Q: How does a binder grip a mostly helical surface where a cluster of acidic side chains lies beside a tyrosine and a few aliphatic groups? Carboxylates are costly to pull out of water, while nonpolar surface favors being covered. That is the problem this site on the DUF4351 domain-containing protein of Halanaerobium saccharolyticum poses for a nanobody.

The target sequence is: MREEGKLAGKKEGIREGFLDGRKEGKKEELIETIVRLTTKKLEINSLSPKLEEKLDNTELRTLKIIRDNLLTIESLEDLEEYLN

The starting nanobody is: QVQLVETGGGLVQAGGSLRLSCATSGFTVSSKPMGWYRQAPGKERELVASILPKGKPYYADSVKGRFTISRDNAKNTISLEMNSLKPDDTAVYYCNILLNDPDDPDNWGQGTQVTVSS

Where does it sit?

A: Every structure and ranking here comes from prediction, with nothing measured. Numbering is sequential along each chain, not by an antibody scheme. In the binder's CDR2, K54 forms a salt bridge with target E77, and K56 with target E74 and D78. Binder L52 lies against target D78, E81 and Y82, P53 against E81, and Y58 against L71 and T72. Target Y82 also meets P33 of CDR1 and L98 and L99 of CDR3, while binder D101 and P102 touch target R61 and I65, respectively.

Q: Round 1 makes P53N, K56P and D101V. What happens?

A: It ranks far lower than the start, which remains the baseline. No reliable binding arrangement is predicted, so there are no new contacts to read. Proline cannot replace the lysine's salt bridges to target E74 and D78, a plausible cost, but the three mutations cannot be separated.

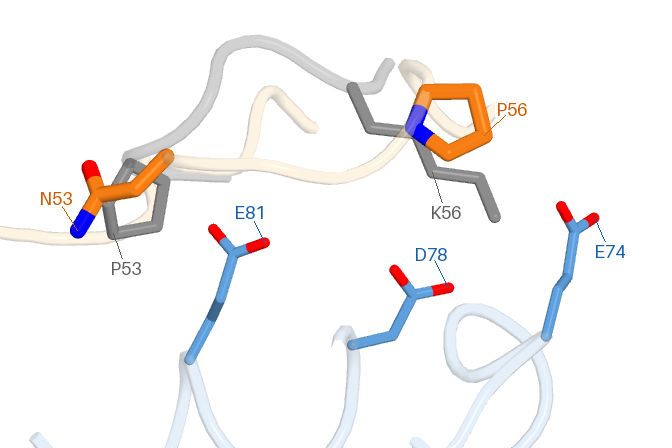
K56P and P53N, laid onto the earlier design's pose near target E74, D78 and E81, with old side chains gray, new ones orange and target residues blue. The close-ups each come from a single predicted structure, whose polar contacts are dashed; some don't hold up in repeat predictions, and the text doesn't count them.

Q: What about P33I with L52F in round 2?

A: The pair ranks higher and becomes the baseline. Isoleucine keeps the proline's contact with target Y82 and adds E81. Phenylalanine keeps all the leucine's partners and reaches target T72. Binder L99 also gains target I65, though binder K54 loses a backbone hydrogen bond to E81. The larger nonpolar groups probably fill the interface better, but neither earns the credit alone.

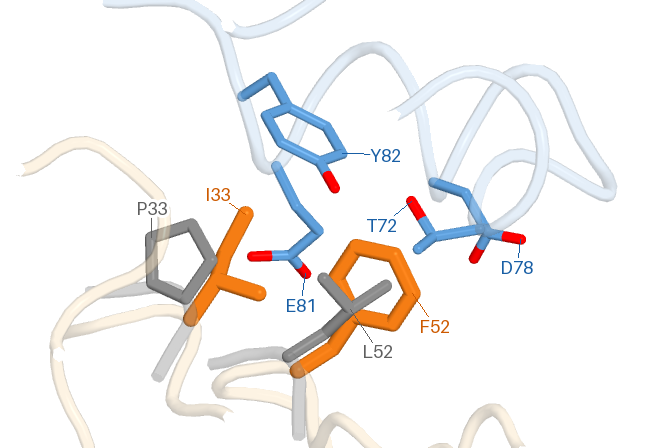
L52F and P33I with target T72, D78, E81 and Y82.

Q: Round 3 combines P53N, K56R and L98W. How does it fare?

A: Far lower, so none is kept. Binder N53 adds a backbone hydrogen bond to target E81, and R56 keeps the lysine's salt bridges while bonding to the backbone of target T72. Tryptophan reaches target I65 as well as Y82, but binder L99 loses both. The bulky ring may be displacing its neighbor.

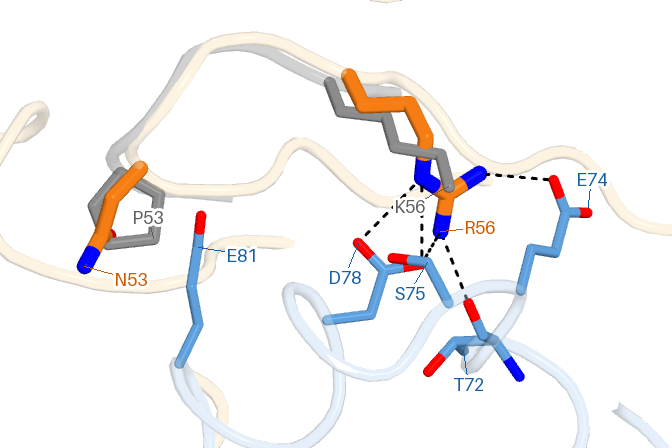
K56R and P53N with target T72, E74, D78 and E81.

Q: And Y58L alone, in round 4?

A: It ranks lower and is dropped. The tyrosine lies on target L71 and T72, whereas leucine leaves L71 and meets E74 and D78. Binder F52 loses target T72, and binder P53 and K54 also lose packing. New contacts with target N69 do not compensate, suggesting that a ring here helps seat CDR2.

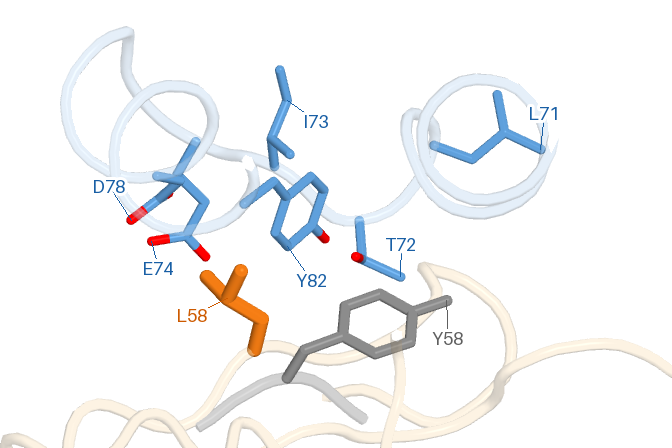
Y58L with target L71, T72, E74 and D78.

Q: Round 5 pairs I33P with L98Y. Where does that land?

A: Lower than the baseline, which stands. Restoring proline gives up position 33's contact with target E81. Tyrosine adds target I65 while binder L99 loses it, echoing the tryptophan. Binder Y37 gains a hydrogen bond to target N69, and binder D101 a salt bridge to target K64, so extra polar contacts do not guarantee a better design.

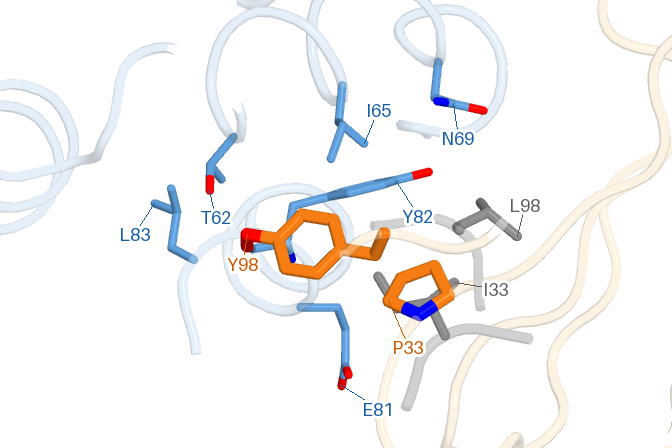
L98Y and I33P with target I65, N69, E81 and Y82.

Q: What do I33P, F52L and L99V do in round 6?

A: They rank far lower and are discarded. The prediction finds no dependable placement. This is the starting sequence plus L99V, and the start does have a defined interface, so valine may be too short to replace the leucine against target Y82 and I65.

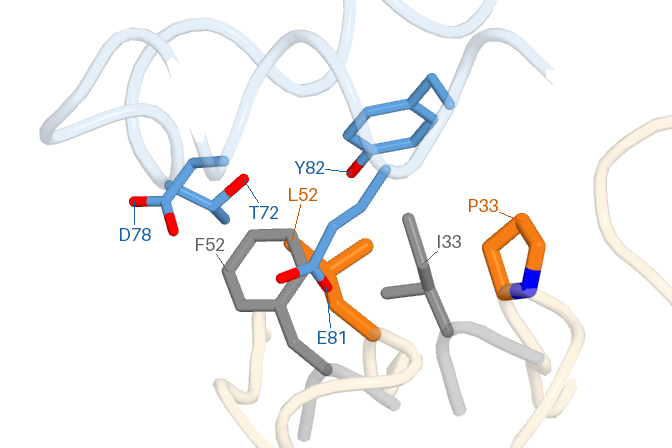
F52L and I33P with target T72, D78, E81 and Y82.

Q: Round 7 is F52H. What is the result?

A: The design ranks far lower, and phenylalanine stays. The old ring covers target T72, D78, E81 and Y82, but with histidine the binder's position is uncertain. As this is a single mutation, position 52 clearly matters. A smaller, more polar ring seems a poor match for the tyrosine and the carbon portions of those acidic side chains.

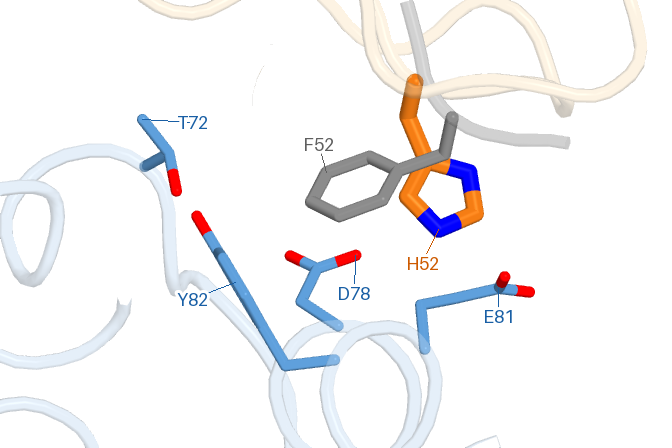
F52H with target T72, D78, E81 and Y82.

Q: How about S50N in round 8?

A: It ranks about level, so the baseline keeps serine. This CDR2 position goes from grazing target T72 to resting against it, and binder L98 picks up target N69. Those added contacts bring no evident benefit.

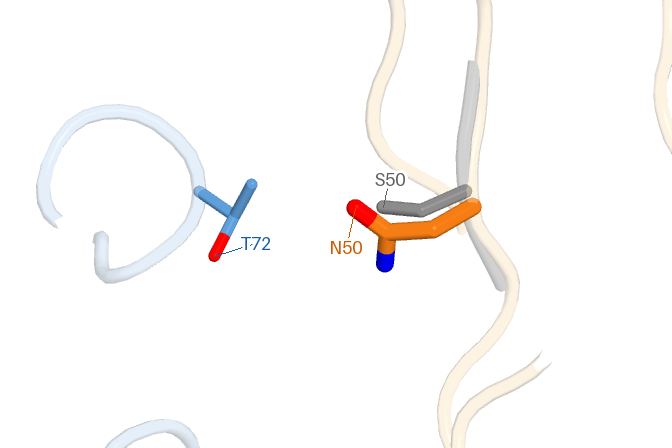
S50N with target T72.

Q: Round 9 brings I33L, F52D and Y58W. What follows?

A: A far lower ranking, with no change of baseline. The variant has no trustworthy pose. Aspartate replaces the ring beside target D78 and E81 with a negative charge, so repulsion and lost packing are likely. The effects of the other two mutations cannot be read separately.

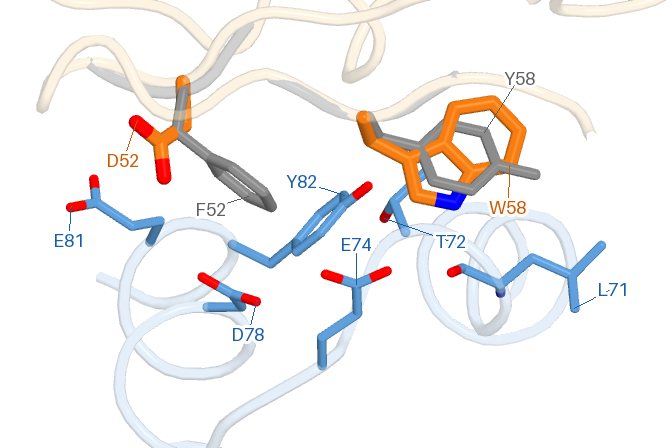
F52D and Y58W, laid onto the earlier design's pose near target L71, T72, D78, E81 and Y82.

Q: And F52L, P53V and L99K in round 10?

A: That combination ranks far lower and is set aside. Leucine at 52 loses target T72, while valine adds a backbone hydrogen bond to target E81. Lysine at 99 keeps target Y82 and bonds to the backbone of N84, but leaves I65. The new polar contacts apparently fail to repay the lost packing.

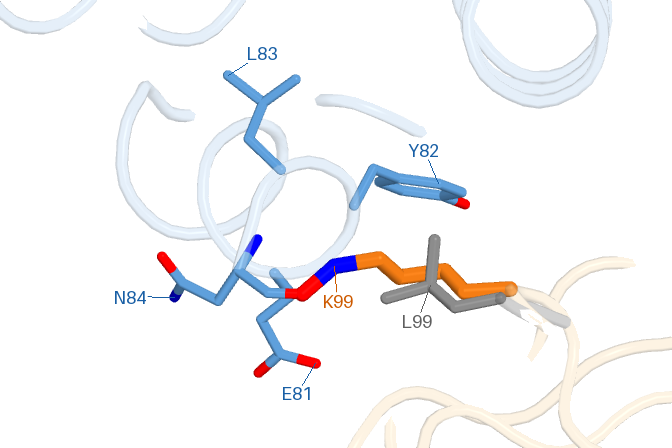
L99K, with the old binder laid onto the new pose, near target E81, Y82, L83 and N84.

Q: Round 11 makes K56R by itself. How does it compare?

A: It ranks higher and joins the baseline. Arginine retains the salt bridges to target E74 and D78 and adds a hydrogen bond to the backbone of T72. Its broad guanidinium group can donate hydrogen bonds in several directions, which probably suits these clustered acceptors. This also suggests that round 3 suffered from P53N, L98W or their combination.

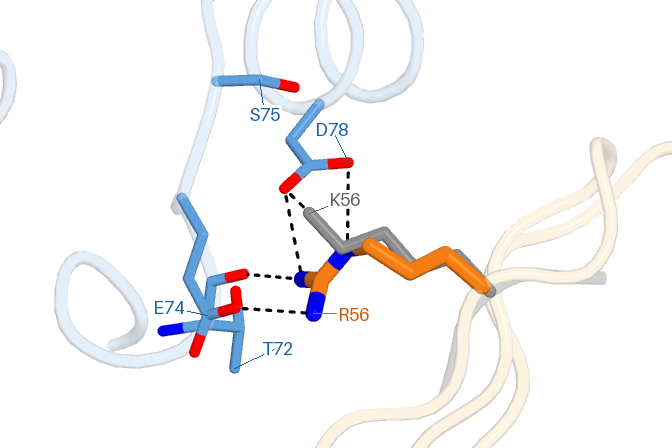
K56R with target T72, E74, S75 and D78.

Q: What comes of I33P, F52L and L99T in round 12?

A: The variant ranks far lower, and the baseline holds. All three replaced residues touch target Y82, and without them no convincing complex emerges. As in round 6, thinning the nonpolar cover around that tyrosine is a likely cause, and having R56 in the binder does not rescue it.

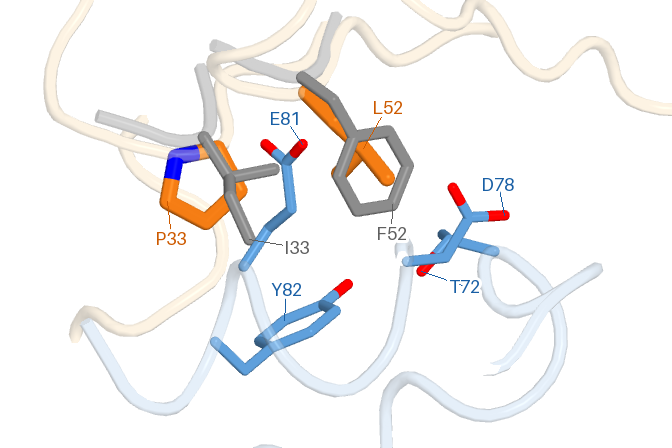
F52L and I33P beside target T72, D78, E81 and Y82.

Q: Round 13 tries F52R with P53I. What is predicted?

A: It ranks far lower, so neither carries forward. Arginine forms salt bridges with target D78 and E81 but loses the ring's contact with T72. Isoleucine hardly reaches target E81, where proline rested, and binder R56 loses its hydrogen bond to T72. Complementary charge may be no substitute for a ring at 52, although P53I could share the blame.

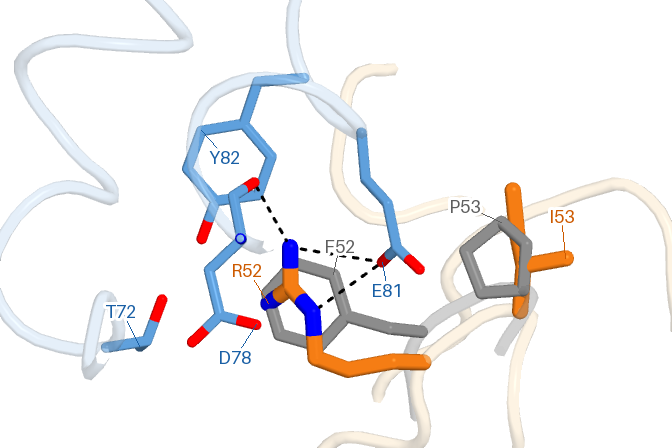
F52R and P53I with target T72, D78, E81 and Y82.

Q: How do F52G, L98F and N100G fare in round 14?

A: They rank far lower and are not retained. The binder cannot be placed with confidence. Glycine removes all the side-chain packing at 52, and L98F enlarges a residue beside target Y82. Binder N100 only brushes target I65, but glycine there might loosen CDR3.

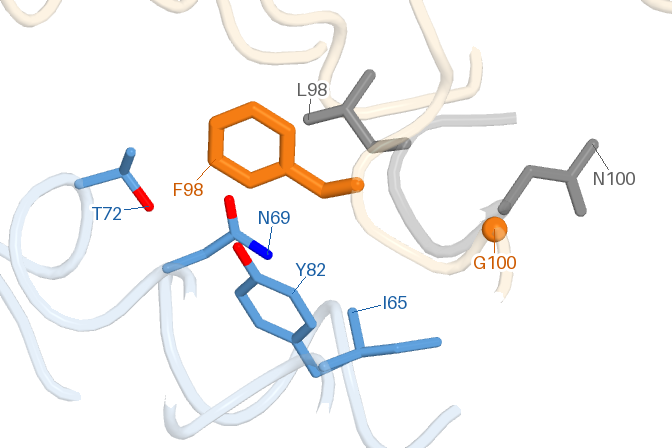
L98F and N100G with target I65, N69, T72 and Y82.

Q: Round 15 has F52L, R56I and L99H. Where does it rank?

A: Far lower, leaving the baseline intact. There is no credible pose to inspect. Isoleucine cannot form the arginine's salt bridges to target E74 and D78, and the other mutations alter two nonpolar partners of target Y82, so both kinds of interaction probably suffer.

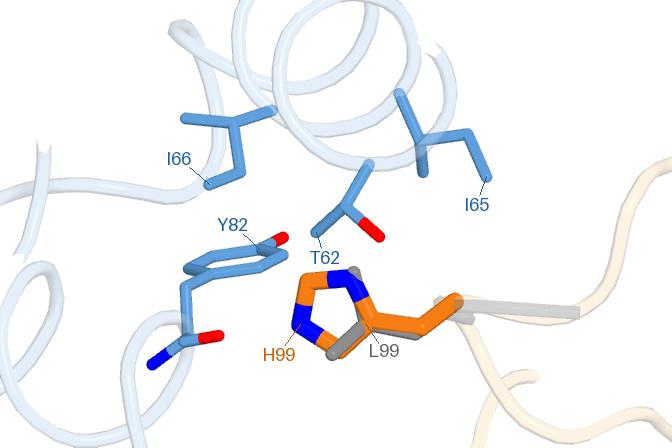
L99H, laid onto the earlier design's pose near target T62, I65, I66 and Y82.

Q: Round 16 has S50T, P53R and Y58F. What happens?

A: This set ranks higher and becomes the baseline. Where proline simply touches target E81, arginine adds a salt bridge and hydrogen bonds involving both backbones. Binder K54 trades its packing on target E81 for a backbone hydrogen bond, and gains a hydrogen bond to S75 and a salt bridge to D78. Threonine still only skims target T72, and phenylalanine keeps L71 and T72. The contacts point toward P53R, but no variant isolates it.

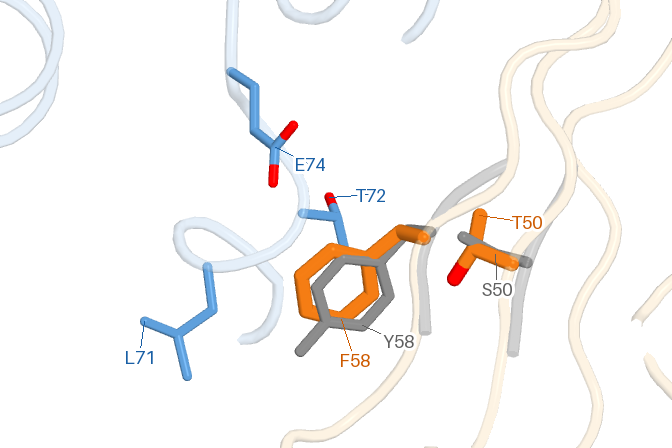
Y58F and S50T with target L71, T72 and E74.

Q: What does F58Y do in round 17?

A: The ranking is essentially unchanged, and phenylalanine stays. Both rings lie on target L71 and T72. Taken with Y58L, this suggests that the ring matters and the hydroxyl is dispensable.

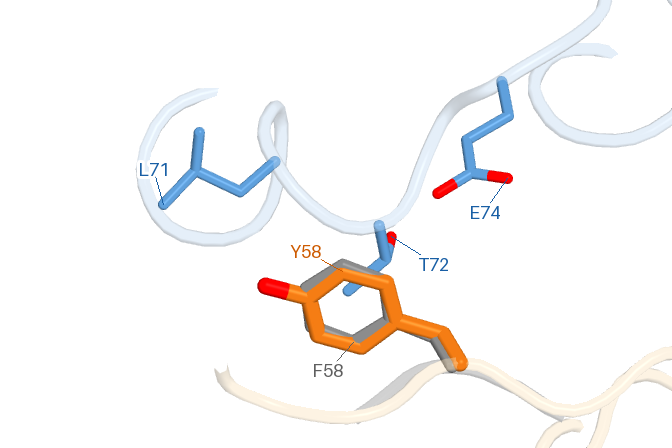
F58Y with target L71, T72 and E74.

Q: And R56Y in round 18?

A: It ranks far lower, so arginine remains. Tyrosine touches target E77 and hydrogen-bonds to D78, but the salt bridges to E74 and D78 and the bond to the T72 backbone disappear. Binder K54 also loses its links to target S75 and D78. A neutral ring apparently cannot sustain this charged network.

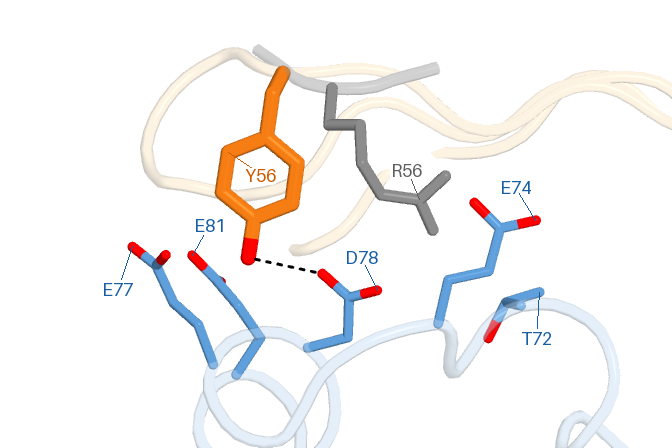
R56Y with target T72, E74, E77, D78 and E81.

Q: Which design is best overall?

A: The one from round 16, carrying P33I, S50T, L52F, P53R, K56R and Y58F. It ranks far higher than the start, and its interface is predicted with confidence.

Its sequence is: QVQLVETGGGLVQAGGSLRLSCATSGFTVSSKIMGWYRQAPGKERELVATIFRKGRPFYADSVKGRFTISRDNAKNTISLEMNSLKPDDTAVYYCNILLNDPDDPDNWGQGTQVTVSS

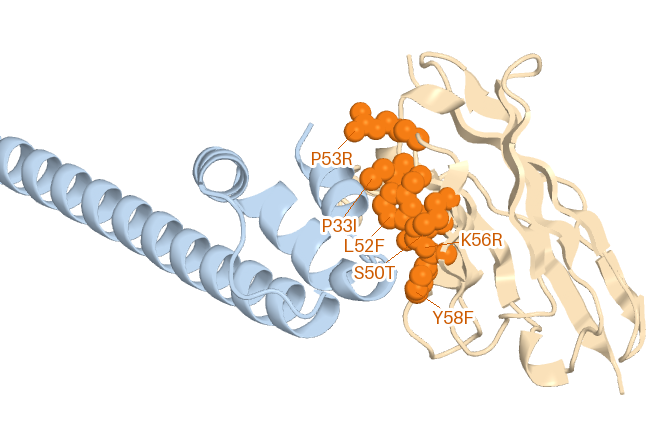
The whole final complex, with the target pale blue, the binder pale orange and side chains that differ from the start as orange spheres.

Q: What does this target want from a binder?

A: The predictions favor positive charge along CDR2, facing the acidic cluster. Binder R56 pairs with target E74 and D78, K54 with E77 and D78, and R53 with E81. The evidence is clearest at 56, where arginine outranks lysine and far outranks tyrosine.

They also favor nonpolar cover next to those charges: phenylalanine at binder 52 spanning target T72 to Y82, and phenylalanine or tyrosine at 58 over target L71 and T72. Binder I33, L98 and L99 complete the packing around target Y82, with L99 also reaching I65, though these positions change only in combinations. Binder position 50 appears tolerant of small polar residues.

The predictions disfavor smaller, polar or charged residues at 52, loss of the positive charge at 56, and leucine at 58. Less certainly, they disfavor bulky aromatics at 98 and shorter or polar residues at 99. Added hydrogen bonds and salt bridges appear to help when the existing nonpolar packing survives.